The starting design is a 75-residue helical minibinder, modeled against an AGE family epimerase/isomerase from Eubacteriales. The target sequence may represent a single domain of that protein.

Target: MDAKYRIDTQENKKFMKDMTQSLLEFGKHFASPAGSAYYLGDDGTPCVDRPRETWITCRMAHVYSMGCMLGYPDSDKLVGKALKGLTGELRDKEFGGWYSGITSDGKILPNKQCYAHAFEILAASSAILARKIRFISCVPGNVDII

Starting binder: MSELSPEERAVALDFNARMAEYLRRMARASEEEQERIKQQIIADPVIAGGEATPEELELLKYALEHYMEYLRRRR

Co-folded model of the target and the binder:
Amino acid sequence: MDAKYRIDTQENKKFMKDMTQSLLEFGKHFASPAGSAYYLGDDGTPCVDRPRETWITCRMAHVYSMGCMLGYPDSDKLVGKALKGLTGELRDKEFGGWYSGITSDGKILPNKQCYAHAFEILAASSAILARKIRFISCVPGNVDII
Amino acid sequence: MSELSPEERAVALDFNARMAEYLRRMARASEEEQERIKQQIIADPVIAGGEATPEELELLKYALEHYMEYLRRRR
């Protein structure tokens, strides 16, 4: 591999970082008051007339956990909102698992999503990892965790 | 935006490698062993050390239980 490909790799890393930051800025308005995630329109505006869905909420927990690790402002608060939705209104506390979503007028979509377990594990594990990374960055003496 | 330090990258790689291995073991395991693996994950200080909140650990536990149910139905 010649040196040109290595240089191009560094330029590709910067491009991917810039795109990641743009996607984080785009998605930051996802959360309903209960924490569950809306679909986002082309400009990042929440589609409040569409259902709030578990898989989208899991995706936002993962995305903003990465934001925490990359230092994107307020990512920890955005993860918290997504987790509030997942442990709250989206959770089927009676029979286990998660509803697929909740409609704009409050109706539960009770059928469970067949492949949601991958998103759910990713959401939980990435939130834990992001917290560990931030803790390492703050040791020693940092007691005010953002 | 900052990049992860070498120490932070090493922690992330170790975390992800452990989780991937646990999930591979769980996919091949009996139901009894799947339960033991779940408990190992929850007790693993790399995964669930003191930095994790009760809410995060609860979510991980529920997600693993949901995955175990999926594996049982695939048999």
């Amino acid at each position: 591999m010649d040196a040109k490909y290595r240089i191009d790799t560094q330029e590709n890393k910067k491009f991917m970082k810039d795109m990641t930051q743009s996607l984080l800025e785009f998605g930051k308005h996802f959360a309903s008051p209960a924490g569950s995630a809306y679909y986002l329109g082309d400009d990042g505006t929440p589609c409040v007339d569409r259902p709030r869905e578990t898989w989208i909420t899991c995706r936002m927990a993962h995305v903003y956990s990465m934001g925490c690790m990359l230092g994107y402002p307020d990512s920890d608060k955005l993860v918290g909102k997504a987790l509030k939705g997942l442990t709250g209104e989206l959770r089927d506390k009676e029979f286990g698992g998660w509803y697929s979503g909740i409609t704009s007028d409050g109706k539960i979509l009770p059928n469970k999503q067949c492949y949601a377990h991958a998103f759910e594990i990713l959401a939980a594990s990435s939130a834990i990892l992001a917290r560990k990374i931030r803790f390492i960055s703050c040791v020693p003496g940092n007691v005010d965790i953002i | 935006m900052s990049e992860l330090s070498p120490e932070e990258r090493a922690v992330a790689l170790d975390f992800n490698a452990r989780m991937a291995e646990y999930l591979r073991r769980m996919a091949r395991a009996s139901e009894e062993e799947q339960e033991r693996i779940k408990q190992q994950i929850i007790a693993d200080p790399v995964i669930a050390g003191g930095e994790a909140t009760p809410e995060e650990l609860e979510l991980l536990k529920y997600a693993l239980e949901h995955y175990m149910e999926y594996l049982r139905r695939r048999r």

The binder rests its first and third helices on a largely helical surface. From the first, V11, A12 and F15 meet a hydrophobic stretch including target I128, L129, I133 and I136. The third runs past target A124, I121 and W98, while binder E51 and E56 form salt bridges with target K132 and R131, respectively. All structures here are models, and all outcomes are predicted from them rather than measured.

Each variant is compared with the parent sequence, the best design up to that point. Swaps are always in the binder, and target residues are labeled as such.

## Variant 1: I47M

The calculation disfavors I47M. I47 lies in a loop and only grazes target I128 and K132, yet with methionine the binder cannot be placed reliably. Such light contacts do not explain the loss, though branched isoleucine may help shape the loop.

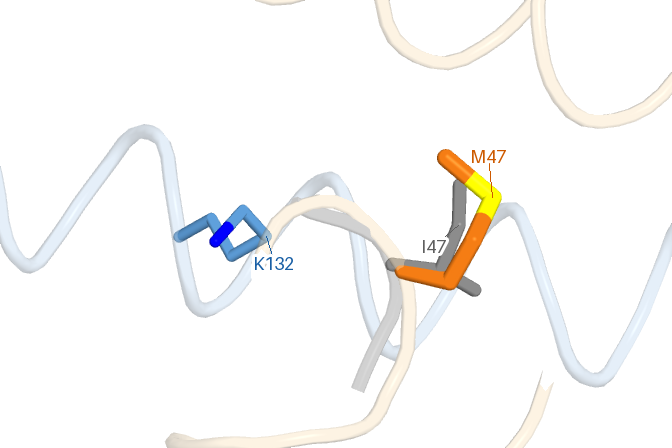
I47M beside target K132, with the old side chain in gray, the new one in orange and target residues in blue. Here and below, any dashes link polar atoms that lie close in one sampled model; the discussion ignores those that don't recur across predictions.

## Variant 2: M1P/A52W/L59I

Together, M1P/A52W/L59I are strongly disfavored, and no dependable complex emerges. In the parent sequence, M1 hydrogen-bonds through its backbone to target K17, loop residue A52 touches target I128, and L59 in the third helix meets target L86, W98 and A124. Proline restricts the backbone, tryptophan adds bulk and isoleucine branches close to the helix, so any of them could be responsible.

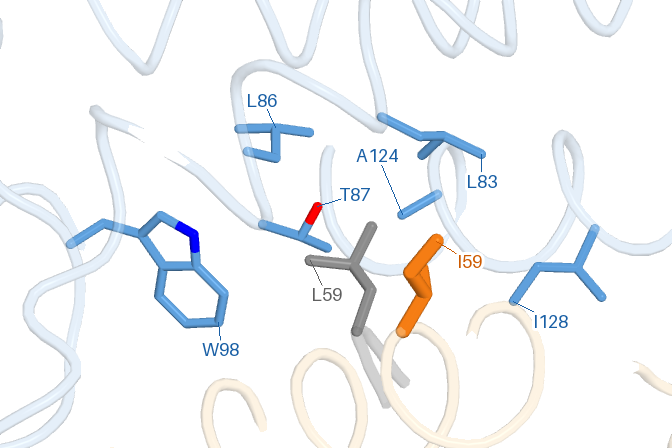
L59I among target L83, L86, T87, W98, A124 and I128.

## Variant 3: E51K/E56K/L64D

E51K/E56K/L64D is also heavily disfavored by the calculation, with the binder's position left uncertain. The lysines replace the acidic partners of target K132 and R131, probably turning attraction into repulsion. L64D adds charge where the third helix brushes hydrophobic target I121. The effects cannot be separated.

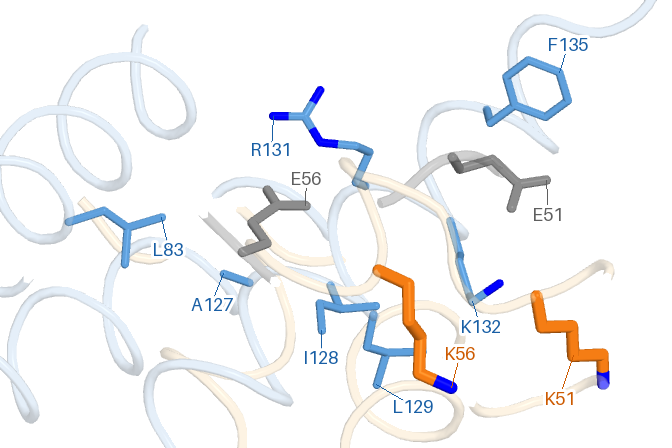
E51K and E56K near target R131, K132 and F135, with the variant laid onto the parent's pose.

## Variant 4: M1L

The calculation favors M1L by a wide margin. At the binder's N-terminus, methionine touches target K17, Q21, L70, G71 and Y72. Leucine keeps Q21, L70 and Y72, gives up G71 and K17 (including the backbone hydrogen bond), and reaches target T20 and L24. Its compact, branched side chain appears to suit this partly hydrophobic patch better. Binder E8 also gains contact with target I136. M1L enters the parent sequence.

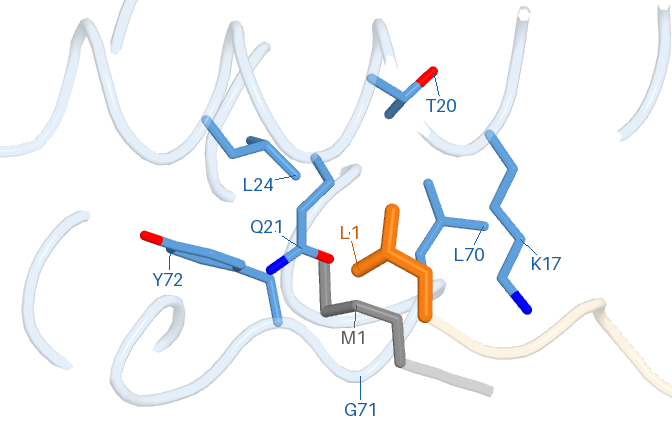
M1L with target K17, T20, Q21, L24, L70, G71 and Y72.

## Variant 5: L4K/L57E/A63S

L4K/L57E/A63S is sharply disfavored and yields no trustworthy arrangement. Loop residue L4 normally lies against target M69, while in the third helix L57 skims target I128 and A63 meets target E120 and I121. Every swap puts a charged or polar group beside nonpolar surface, a plausible shared cost, although none is tested alone.

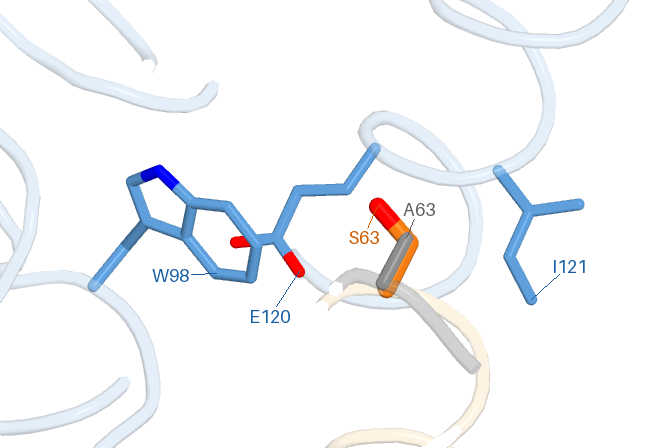
A63S near target W98, E120 and I121.

## Variant 6: E51D

Although conservative, E51D is strongly disfavored by the calculation. Aspartate keeps the salt bridge to target K132 and makes a backbone hydrogen bond with target R131, but loses glutamate's packing against R131 and target F135. Elsewhere, binder L59 gains target A123 and H66 loses its packing with target E120. The extra methylene of glutamate seems to matter, so preserving charge is not enough.

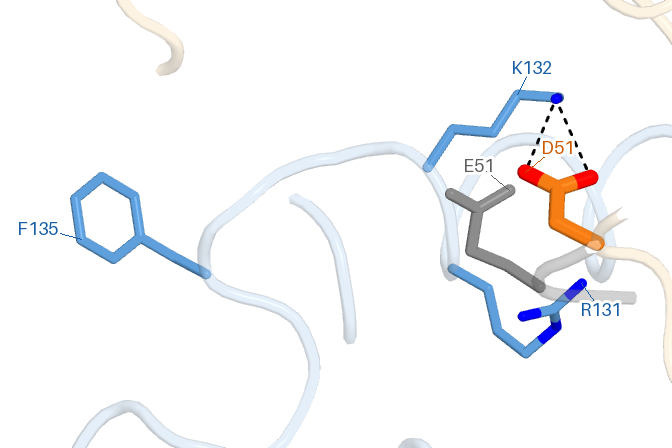
E51D beside target R131, K132 and F135.

## Variant 7: Y62D

The calculation weighs heavily against Y62D. Tyrosine in the third helix lies against target R91 and W98. Aspartate still touches both and adds a salt bridge to R91, while binder L1 loses target T20. The new charge pair may not repay the loss of a broad aromatic surface in this parent sequence.

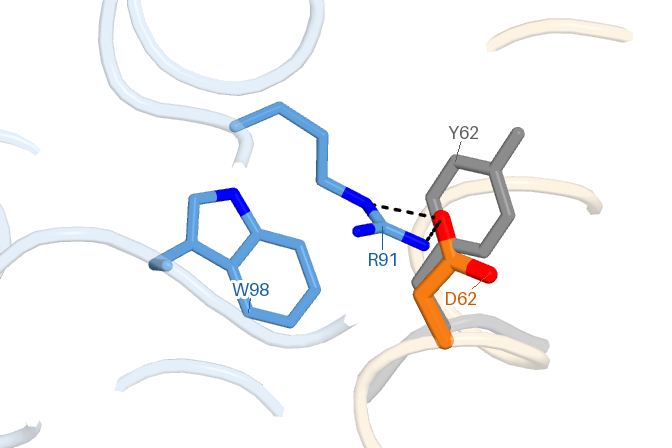
Y62D next to target R91 and W98.

## Variant 8: A63V

A63V is disfavored by a large margin, leaving no convincing model of the complex. Alanine sits against target E120 and I121. Valine is bulkier and less suited to a helix, and may be hard to accommodate with the present neighbors.

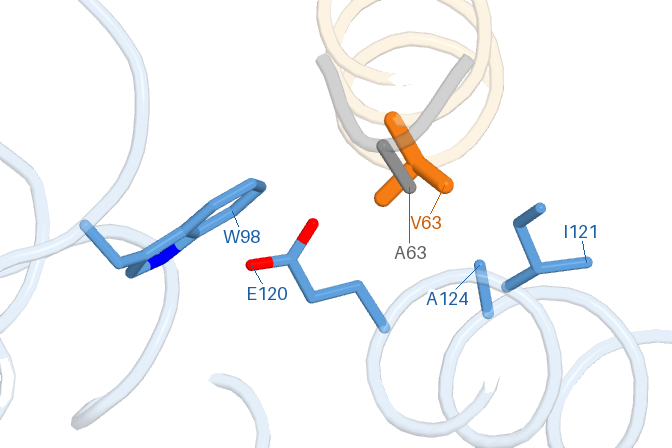
A63V among target W98, E120, I121 and A124.

## Variant 9: A12I

A12I is favored by the calculation. From the first helix, alanine reaches only target L129, whereas isoleucine also reaches target M69 and I133, apparently filling spare hydrophobic space. Binder L4 gains target L70, and Y62 gains contact with target G96 and a hydrogen bond to the backbone of target D92. Packing of E8 with target I136 and H66 with target E120 is lost. The parent sequence now carries M1L/A12I.

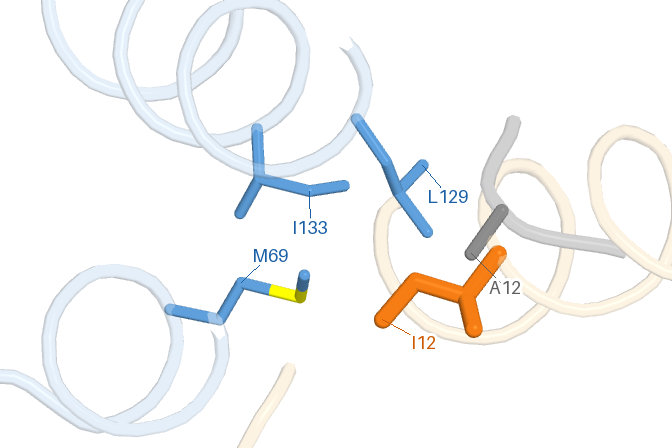
A12I with target M69, L129 and I133.

## Variant 10: A63V

On the updated parent sequence, the calculation again strongly disfavors A63V. Alanine here touches target W98 as well as E120 and I121, and valine once more leaves the docking unresolved. A12I alone evidently does not make this swap acceptable.

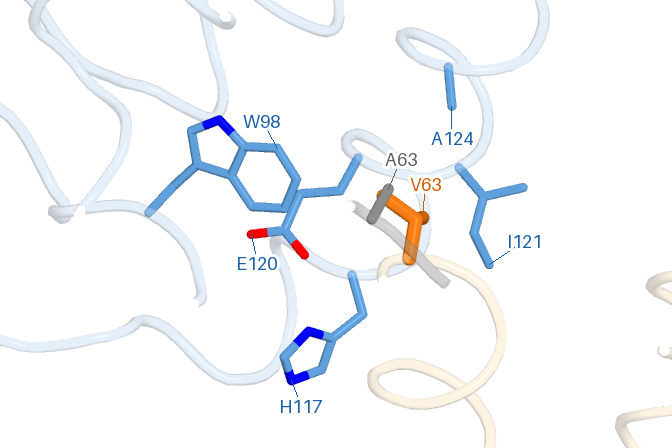
A63V near target W98, H117, E120, I121 and A124.

## Variant 11: L59Q

L59Q comes out heavily disfavored. Leucine lies against target W98 and A124, and with glutamine the binder finds no reliable placement. An amide between these nonpolar groups would probably shed water without gaining good hydrogen-bond partners.

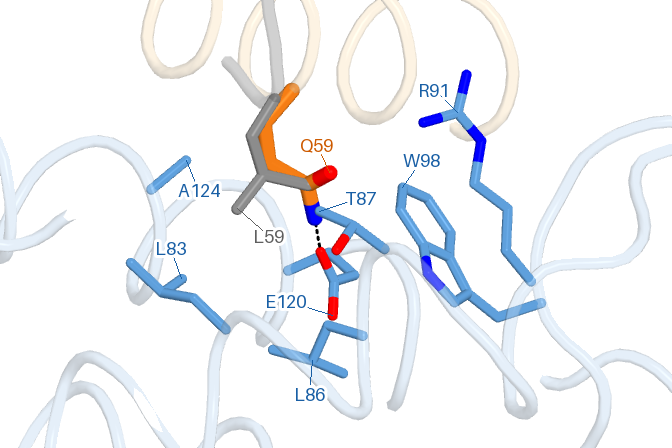
L59Q among target L83, L86, T87, R91, W98, E120 and A124.

## Variant 12: A63W

The calculation strongly disfavors A63W, and the binding mode becomes uncertain. The largest side chain replaces a methyl group already in contact with target W98, E120 and I121. Crowding is the likely cause.

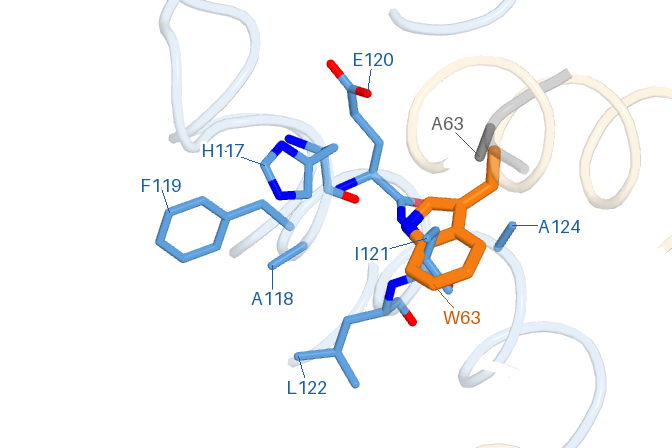
A63W near target H117, E120, I121 and A124, with the variant laid onto the parent's pose.

## Variant 13: E8I

With E8I, the variant is markedly disfavored and has no well-defined position. In the first helix, glutamate rests against target I133 and hydrogen-bonds to target S137. Isoleucine could offer nonpolar contact but cannot make that bond, suggesting that this spot needs a polar tip.

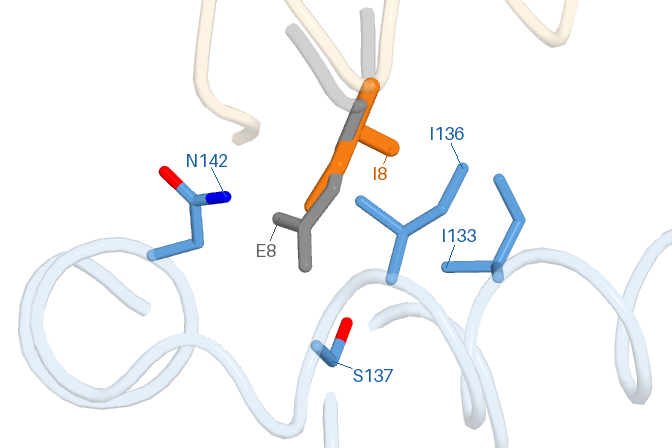
E8I near target I133, I136, S137 and N142.

## Variant 14: K38L/E51D/A63V

K38L/E51D/A63V is strongly disfavored by the calculation, with no credible complex to inspect. K38, in the second helix, has no persistent contact with the target. The other swaps disturb the contacts of E51 with target R131, K132 and F135, and of A63 with target W98, E120 and I121. Both have been disfavored alone, and adding K38L does not rescue the pair.

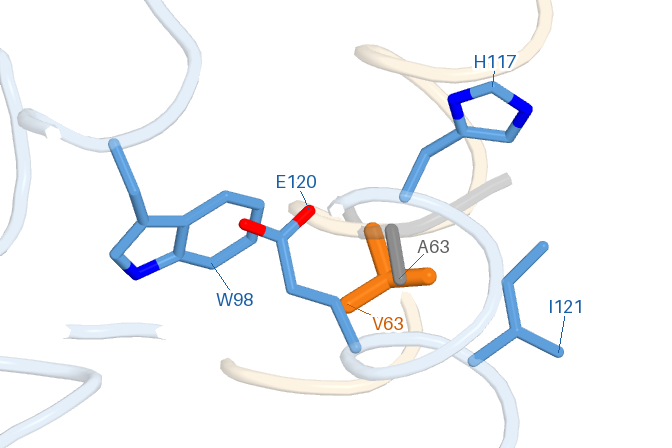
A63V from this variant, beside target W98, H117, E120 and I121.

## Variant 15: A52M

The calculation comes down firmly against A52M, and the loss is large. Methionine touches target I128 just as alanine does, gaining no new partner. Farther away, binder Y62 loses target G96 and its hydrogen bonds to the backbone of target D92 and G97. Extra bulk in this loop may shift how the third helix sits.

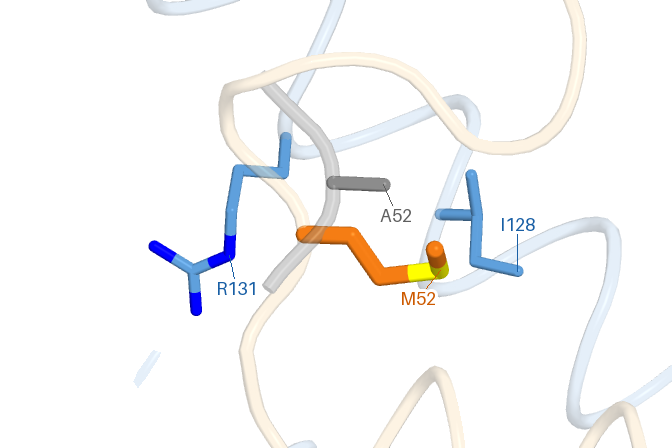
A52M beside target I128 and R131.

## Variant 16: K38L/Y62D/A63V

The combination K38L/Y62D/A63V is favored by the calculation. L38, like the lysine before it, makes no lasting target contact. D62 gives up tyrosine's contacts with target D92, G96 and G97, keeps target R91 and W98, and forms a salt bridge with R91. V63 retains target W98, E120 and I121 and adds A124. Binder E51 loses its salt bridge to target K132.

Y62D and A63V were each strongly disfavored alone, although Y62D was tested before A12I. Perhaps shrinking residue 62 lets the helix settle so that valine fits, but a role for K38L or A12I cannot be excluded. All three swaps are kept.

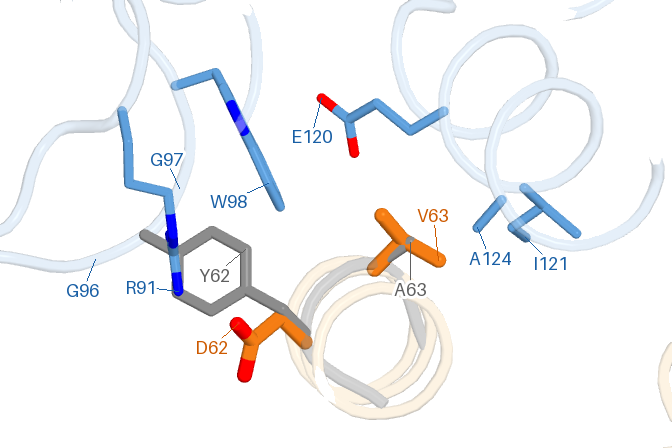
Y62D and A63V with target R91, G96, G97, W98, E120, I121 and A124.

## What this target wants from a binder

The best design overall carries M1L/A12I/K38L/Y62D/A63V. It is strongly favored over the start, and its interface is modeled with confidence.

Final binder: LSELSPEERAVILDFNARMAEYLRRMARASEEEQERILQQIIADPVIAGGEATPEELELLKDVLEHYMEYLRRRR

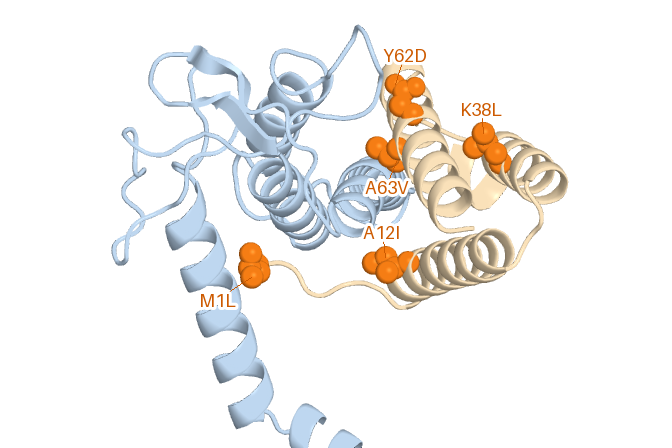
The final complex, with the target in pale blue, the binder in pale orange and side chains that differ from the start as orange spheres.

The predictions favor branched hydrophobic side chains near the binder's N-terminus: leucine at position 1 against target L24, L70 and Y72, and isoleucine at 12 against target M69, L129 and I133. Leucine at 59 is preferred to glutamine beside target W98 and A124. Binder V11, F15, L60 and Y67 extend the modeled hydrophobic interface, though none is varied.

Among polar residues, the predictions favor glutamate at 8 for its hydrogen bond to target S137, and at 51 apparently for its reach to target R131 and F135. E56 retains its salt bridge to R131 but is never tested alone. Positions 62 and 63 are best considered together, since aspartate facing target R91 and valine facing target I121 and A124 are favored only jointly, alongside K38L.

The calculations argue against methionine at 47 or 52, tryptophan at 63, and shortening E51. Less conclusively, they discourage lysines facing target R131 and K132, and new polar groups against the hydrophobic surface.